The starting design was an 81-residue minibinder that lay with its second and third helices against a bacterial winged helix-turn-helix domain-containing protein.

Target sequence: MAEERFQTLHPDPGKQGENIVKWKYEAVRAALLQQIPDQGEGALFSELPDGVRKALSPKQLDELGSVSWYVTTVKLDLEARGEIRRVSGRGPQRLLRNGD

Starting design: QNLSPKEAKKKAKKYVKYFKKQLNKASEAVKKAKSAEKRGDIVYKSGKKFQKELEKVPGAVKKAVEKKVDKFILKMFEKYQ

This is the structural model for those sequences.
């Protein structure tokens, strides 16, 4: 039985996102949004994969290949949709949720 | 297929050697690229390739290799994406 798929977006013009299994997208999206605040210094991009590993079950994690790849793929989609943004400035990348 | 602990360790070493070589090749290609756009393209394509290959790795071995792949992806995406 084929699994339902979801087409992610890419924030850069002319670039395409990835077509991934929908439950993988939704699980990683939910785990990312739990970690990314709407105020303050923002969440470190480098720490997001560990947060996803803590939020997902062992079975779900076994079905992902690279947690970091799914984190980056879904993070780019959220940026493209305007749901999160990168914090400007020097240093490691930080992310904030955009307001409702 | 279930592997003995000894067979699983032997297989893990083979996959680690394979991915280490492939990750080094990708890192060198990024170093040789002459534009930020080309470096970003290499990182994006390499990450996708490694993810697809990692999905084919047996579960008992996957954790050993996943860490190396994840480290590469985080480092390179932070720099070039």
């Amino acid at each position: 039985m084929a699994e339902e798929r979801f087409q992610t977006l890419h924030p850069d013009p002319g670039k395409q996102g990835e077509n991934i299994v929908k439950w993988k997208y939704e699980a990683v999206r939910a785990a990312l949004l739990q970690q990314i605040p709407d105020q303050g210094e923002g969440a470190l991009f480098s720490e997001l994969p560990d947060g996803v590993r803590k939020a997902l079950s062992p079975k779900q994690l076994d079905e992902l290949g690279s947690v970091s790849w799914y984190v980056t793929t879904v993070k780019l989609d959220l940026e493209a949709r305007g749901e999160i943004r990168r914090v400007s400035g020097r240093g490691p990348q930080r992310l904030l949720r955009n307001g409702d | 297929q279930n592997l003995s602990p000894k067979e699983a360790k032997k297989k893990a070493k083979k996959y680690v050697k394979y991915f280490k070589k492939q990750l080094n090749k990708a890192s060198e290609a990024v170093k040789k690229a002459k534009s930020a756009e080309k470096r970003g393209d290499i990182v994006y394509k390499s990450g996708k390739k490694f993810q697809k290959e990692l999905e084919k790795v047996p579960g008992a071995v996957k954790k050993a290799v996943e860490k190396k792949v994840d480290k590469f992806i985080l480092k390179m995406f932070e720099k070039y994406q």

From helix 2, the binder's Y44 and K48 met the target's E18, and its Q51 rested on the target's W69 and Y70. From helix 3, the binder's D70 paired with the target's R53, while its L74 and E78 leaned on the target's F45. All structures and changes in binding here are predictions, not measurements. Each trial was compared with the best design so far, the parent sequence.

The first trial, Q51R in the binder, was predicted to impair binding severely. Glutamine had hydrogen-bonded to the target's Y70 and S66 backbone. With arginine, no reliable pose emerged, suggesting that a long, charged side chain fitted poorly here.

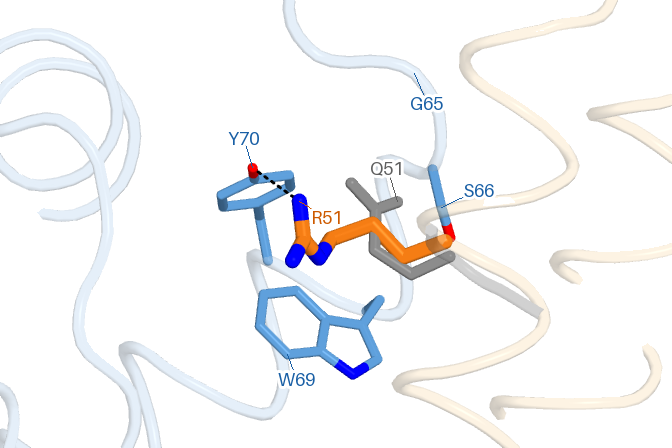
Q51R, with the old side chain in gray, the new one in orange, and the target's G65, S66, W69 and Y70 in blue. These views use one predicted model apiece and draw its polar contacts as dashes; some don't hold up in repeat predictions, and the text doesn't count them.

K67L, in helix 3, was disfavored by the calculation. Lysine had made no lasting contact, and leucine only grazed the target's R53. Farther away, the binder's Y44 traded hydrogen-bond partners and its Q51 lost the bond to the target's Y70, shifts that the local contacts did not explain.

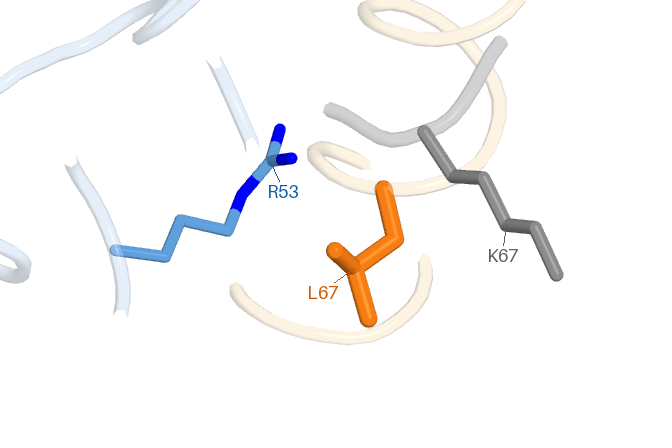
K67L beside the target's R53.

Together, Q51Y, E55R and E78M were predicted to impair binding greatly. The old residues had bonded to the target's Y70, K24 and Q93 backbone, respectively, and the variant could not be placed with confidence. Arginine may have repelled the target's K24, but no single change could be blamed.

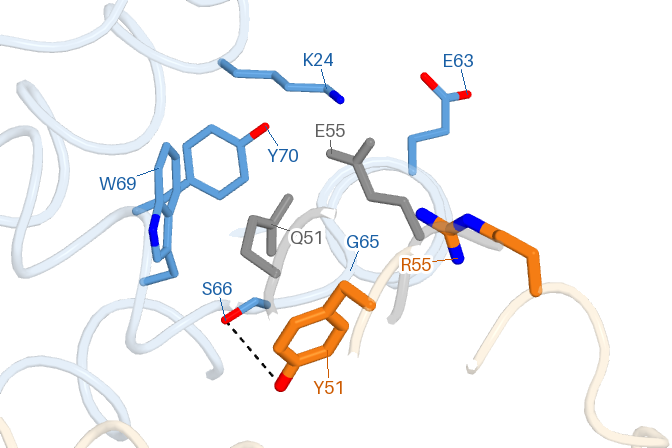
Q51Y and E55R with the target's K24, S66, W69 and Y70.

The calculation strongly disfavored E66P. Glutamate had only brushed the target's R53, G65 and V67, and proline made no steady contact. With so little contact lost, the likelier cause was proline's tendency to disrupt a helix, here helix 3.

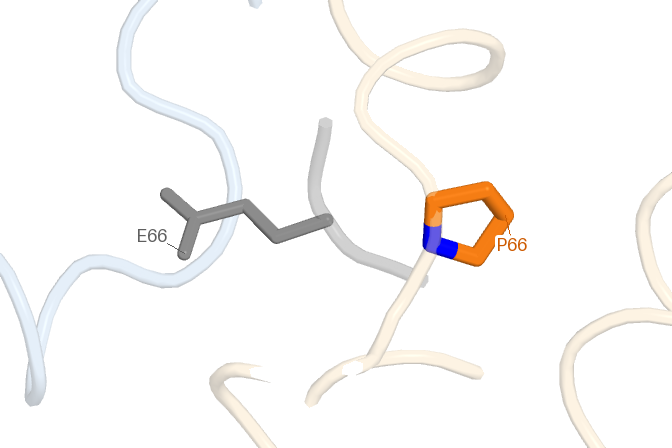
E66P, with the old binder laid onto the new pose and no target residue close enough to draw.

E78Y was predicted to impair binding sharply. Glutamate had rested against the target's F45 and Q93 and bonded to the Q93 backbone. Tyrosine left the pose uncertain, perhaps because its rigid ring was hard to accommodate beside that loop.

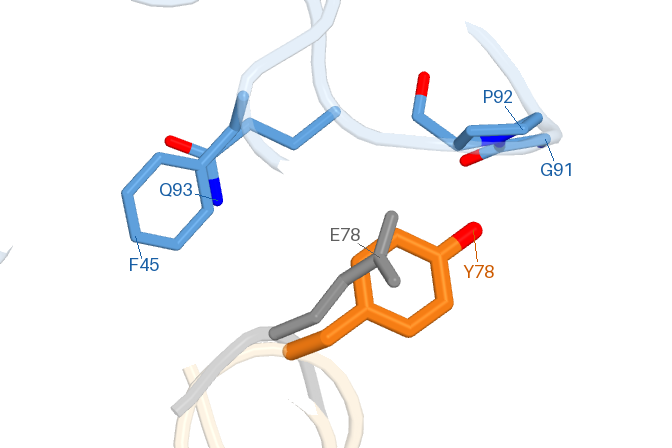
E78Y near the target's F45, P92 and Q93.

K48W was disfavored by the calculation. Tryptophan lay against the target's W69 but gave up lysine's salt bridge to the target's E18, and the binder's Y44 lost its hydrogen bonds. Aromatic packing apparently could not replace the charge pair.

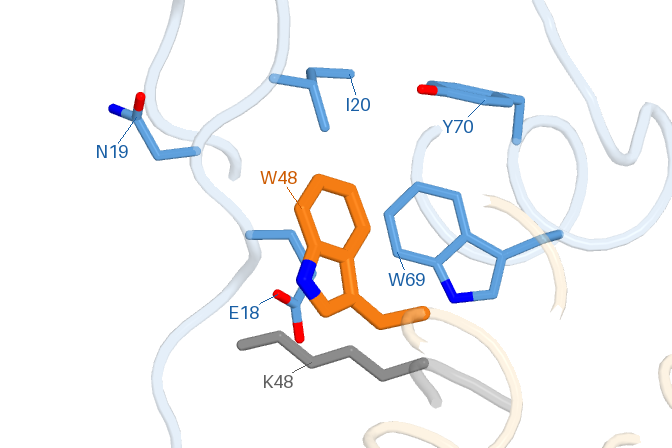
K48W with the target's E18, W69 and Y70.

Y44M was predicted to improve binding. Tyrosine had reached the target's H10, Q16 and E18, whereas methionine lightly touched its E18, W69, T72 and T73. Elsewhere, the binder's D41 and E66 gained salt bridges to the target's K15 and R53, and its K48 settled on the target's W69, though its E78 lost a hydrogen bond. The flexible side chain may have let the helices seat better. This variant became the parent sequence.

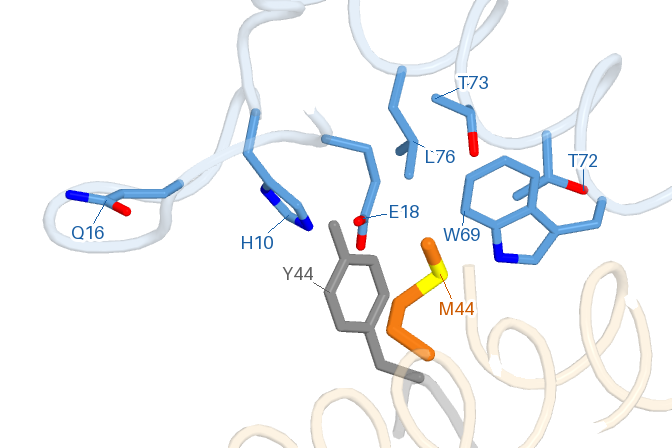
Y44M among the target's H10, Q16, E18, W69, T72 and T73.

The calculation disfavored E55H. Glutamate had formed a salt bridge with the target's K24, while histidine merely skimmed the target's E63. The binder's E66 also lost its bridge to the target's R53, so the cost may have arisen partly away from the changed residue.

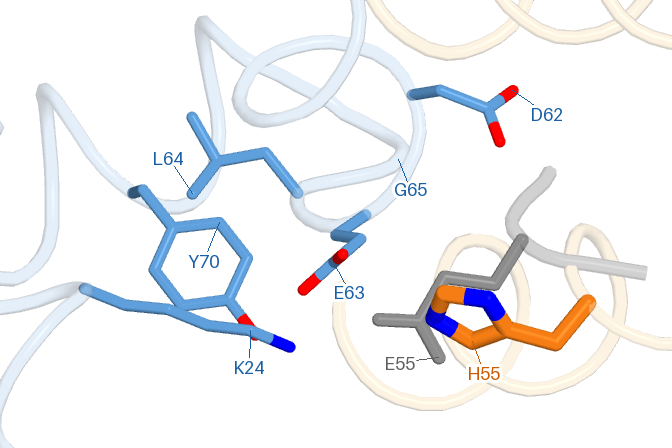
E55H near the target's K24, E63 and G65.

The combination of K48E, F77T and E78L was predicted to impair binding. Glutamate at 48 put a negative charge beside the target's E18, where lysine had attracted it. Threonine kept phenylalanine's contacts with the target's F45 and T72 but lost those with S68 and W69, while leucine stayed on the target's F45 and added S46. Repulsion and reduced packing were both plausible causes.

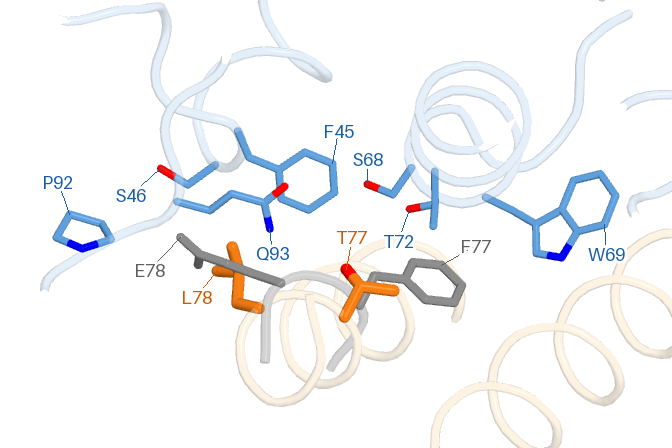
F77T and E78L with the target's F45, S46, S68, W69 and T72.

K48V was heavily disfavored by the calculation. Valine still touched the target's E18 and W69 but could form no salt bridge, and the binder's Q51, E55 and K62 lost polar contacts too. Every replacement at 48 had removed the positive charge, which suggested that it mattered.

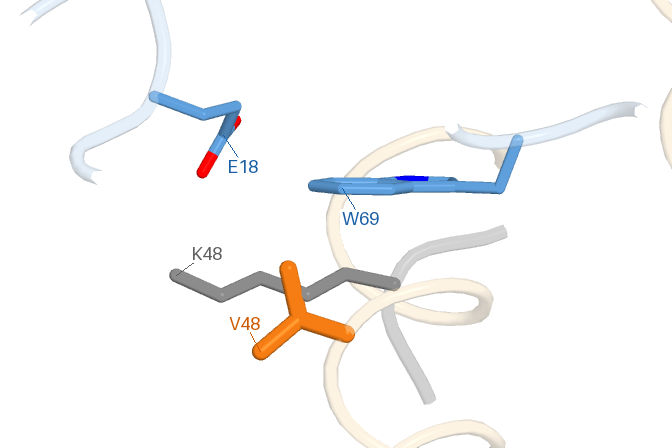
K48V beside the target's E18 and W69.

For G47F, F77K and E78Y together, the prediction was greatly impaired binding. Glycine had sat just within reach of the target's W69, while phenylalanine and glutamate had covered its F45. No trustworthy pose remained. E78Y had already been damaging alone, so little could be concluded about its companions.

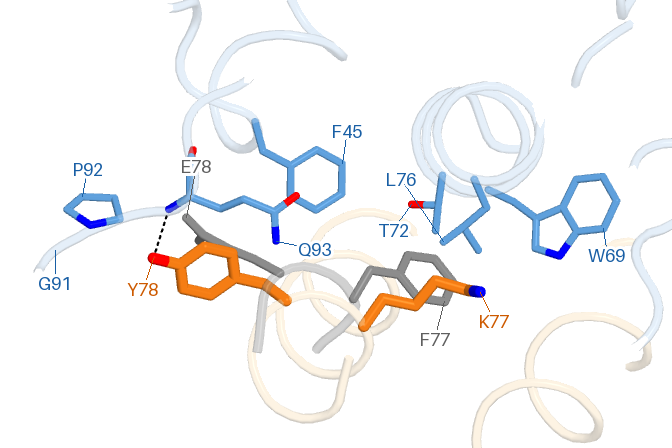
F77K and E78Y near the target's F45, W69, T72 and Q93.

Q51S, D70E and Q81V were jointly favored by the calculation. Serine gave up the target's Y70 and bonded to its L64 and S66 backbone. Glutamate kept the bridge to the target's R53, but lost aspartate's hydrogen bonds and approached the target's negatively charged D50. Valine, at the binder's tip, lay on the target's L76, where glutamine had touched T72. Credit could not be divided, and all three changes entered the parent sequence.

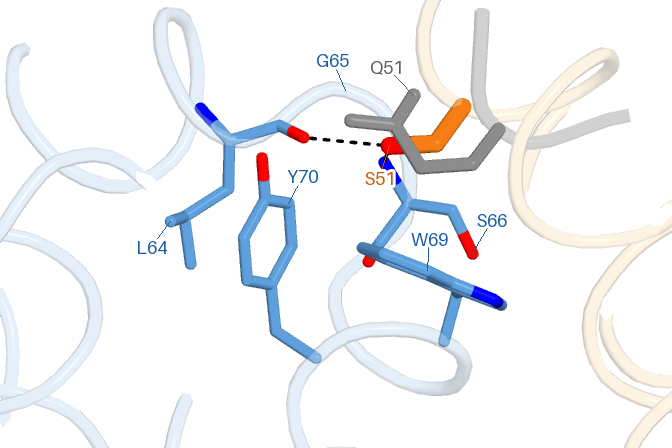
Q51S with the target's L64, S66, W69 and Y70.

E55M was predicted to leave binding essentially unchanged. Methionine exchanged the salt bridge with the target's K24 for glancing contacts with that residue and the target's D62 through G65. The bridge thus seemed dispensable, and the parent sequence was kept.

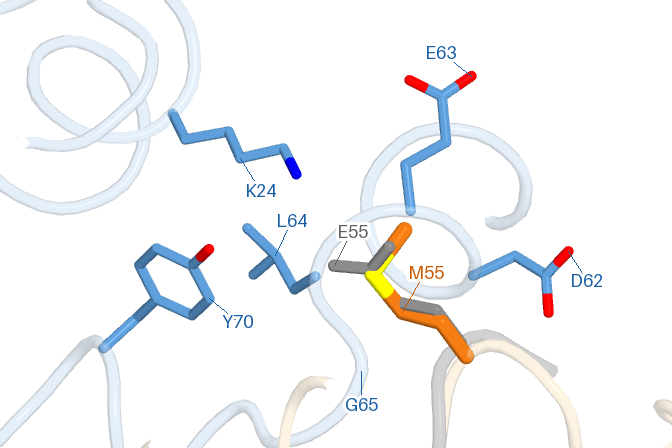
E55M near the target's K24 and D62 through G65.

The calculation was indifferent to S4T, which was not carried forward. Neither serine nor threonine in this binder loop made sustained contact with the target.

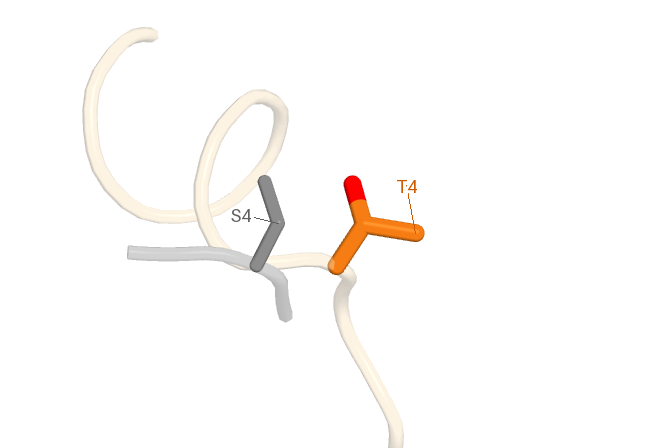
S4T, with no target residue close enough to draw.

E55D, E66D and V81I together had no clear effect on predicted binding and were not kept. Aspartate at 55 no longer reached the target's K24, but aspartate at 66 preserved the bridge to the target's R53 and the bond to its V67 backbone. Isoleucine lost valine's contacts with the target's L76 and R86.

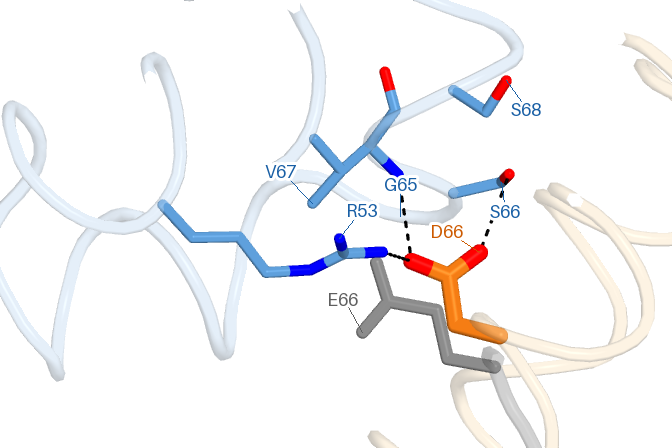
E66D with the target's R53, S66, V67 and S68.

V81I alone was also neutral in the calculation. This time isoleucine, like valine, packed against the target's L76 and bonded through its backbone to the target's R86. The extra carbon brought no evident benefit, and valine stayed.

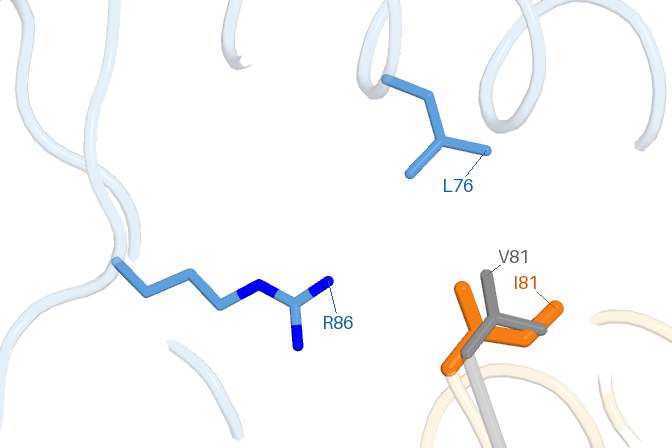
V81I beside the target's L76 and R86.

E70D was predicted to improve binding. Restoring aspartate kept the bridge to the target's R53, removed the close approach to its D50, and recovered hydrogen bonds to its S66 and S68. The shorter acid evidently fitted these serines better, which implied that the earlier joint gain had come from Q51S, Q81V or both. This change was kept.

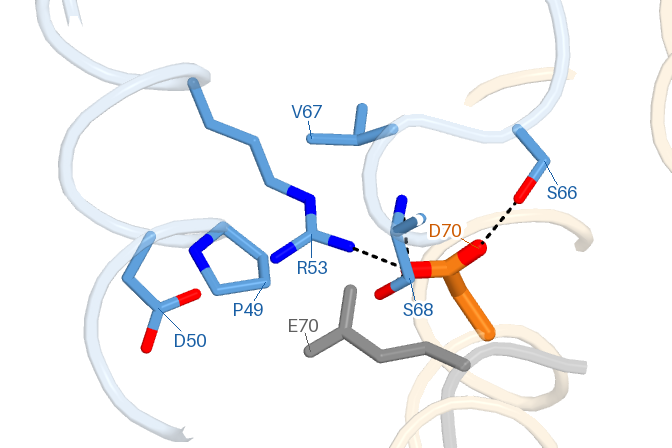
E70D among the target's P49, D50, R53, S66 and S68.

The best design overall therefore differed from the start by Y44M, Q51S and Q81V. It was predicted to bind far better, and its interface was modelled with confidence.

Final design: QNLSPKEAKKKAKKYVKYFKKQLNKASEAVKKAKSAEKRGDIVMKSGKKFSKELEKVPGAVKKAVEKKVDKFILKMFEKYV

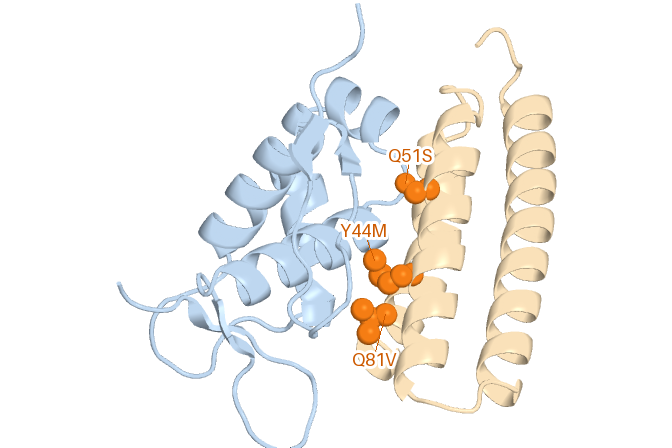
The final complex, with the target in pale blue, the binder in pale orange, and side chains that differ from the start as orange spheres.

For this target, the predictions favored charge pairs around a packed center. On binder helix 2, that meant lysine at 48 facing the target's E18, and methionine rather than tyrosine at 44 against the target's W69 and T72. The best design also had a small serine at 51 beside the target's S66 and valine at 81 on the target's L76, though these were never tested separately. On helix 3, the predictions favored aspartate over glutamate at 70 for the target's R53, S66 and S68, with either acid tolerated at 66. The binder's L74 and F77 provided hydrophobic cover for the target's F45.

The binder's position 55 was more forgiving, accepting methionine though not histidine. The predictions argued against removing the positive charge at 48, and against arginine at 51, proline at 66, leucine at 67 and tyrosine at 78.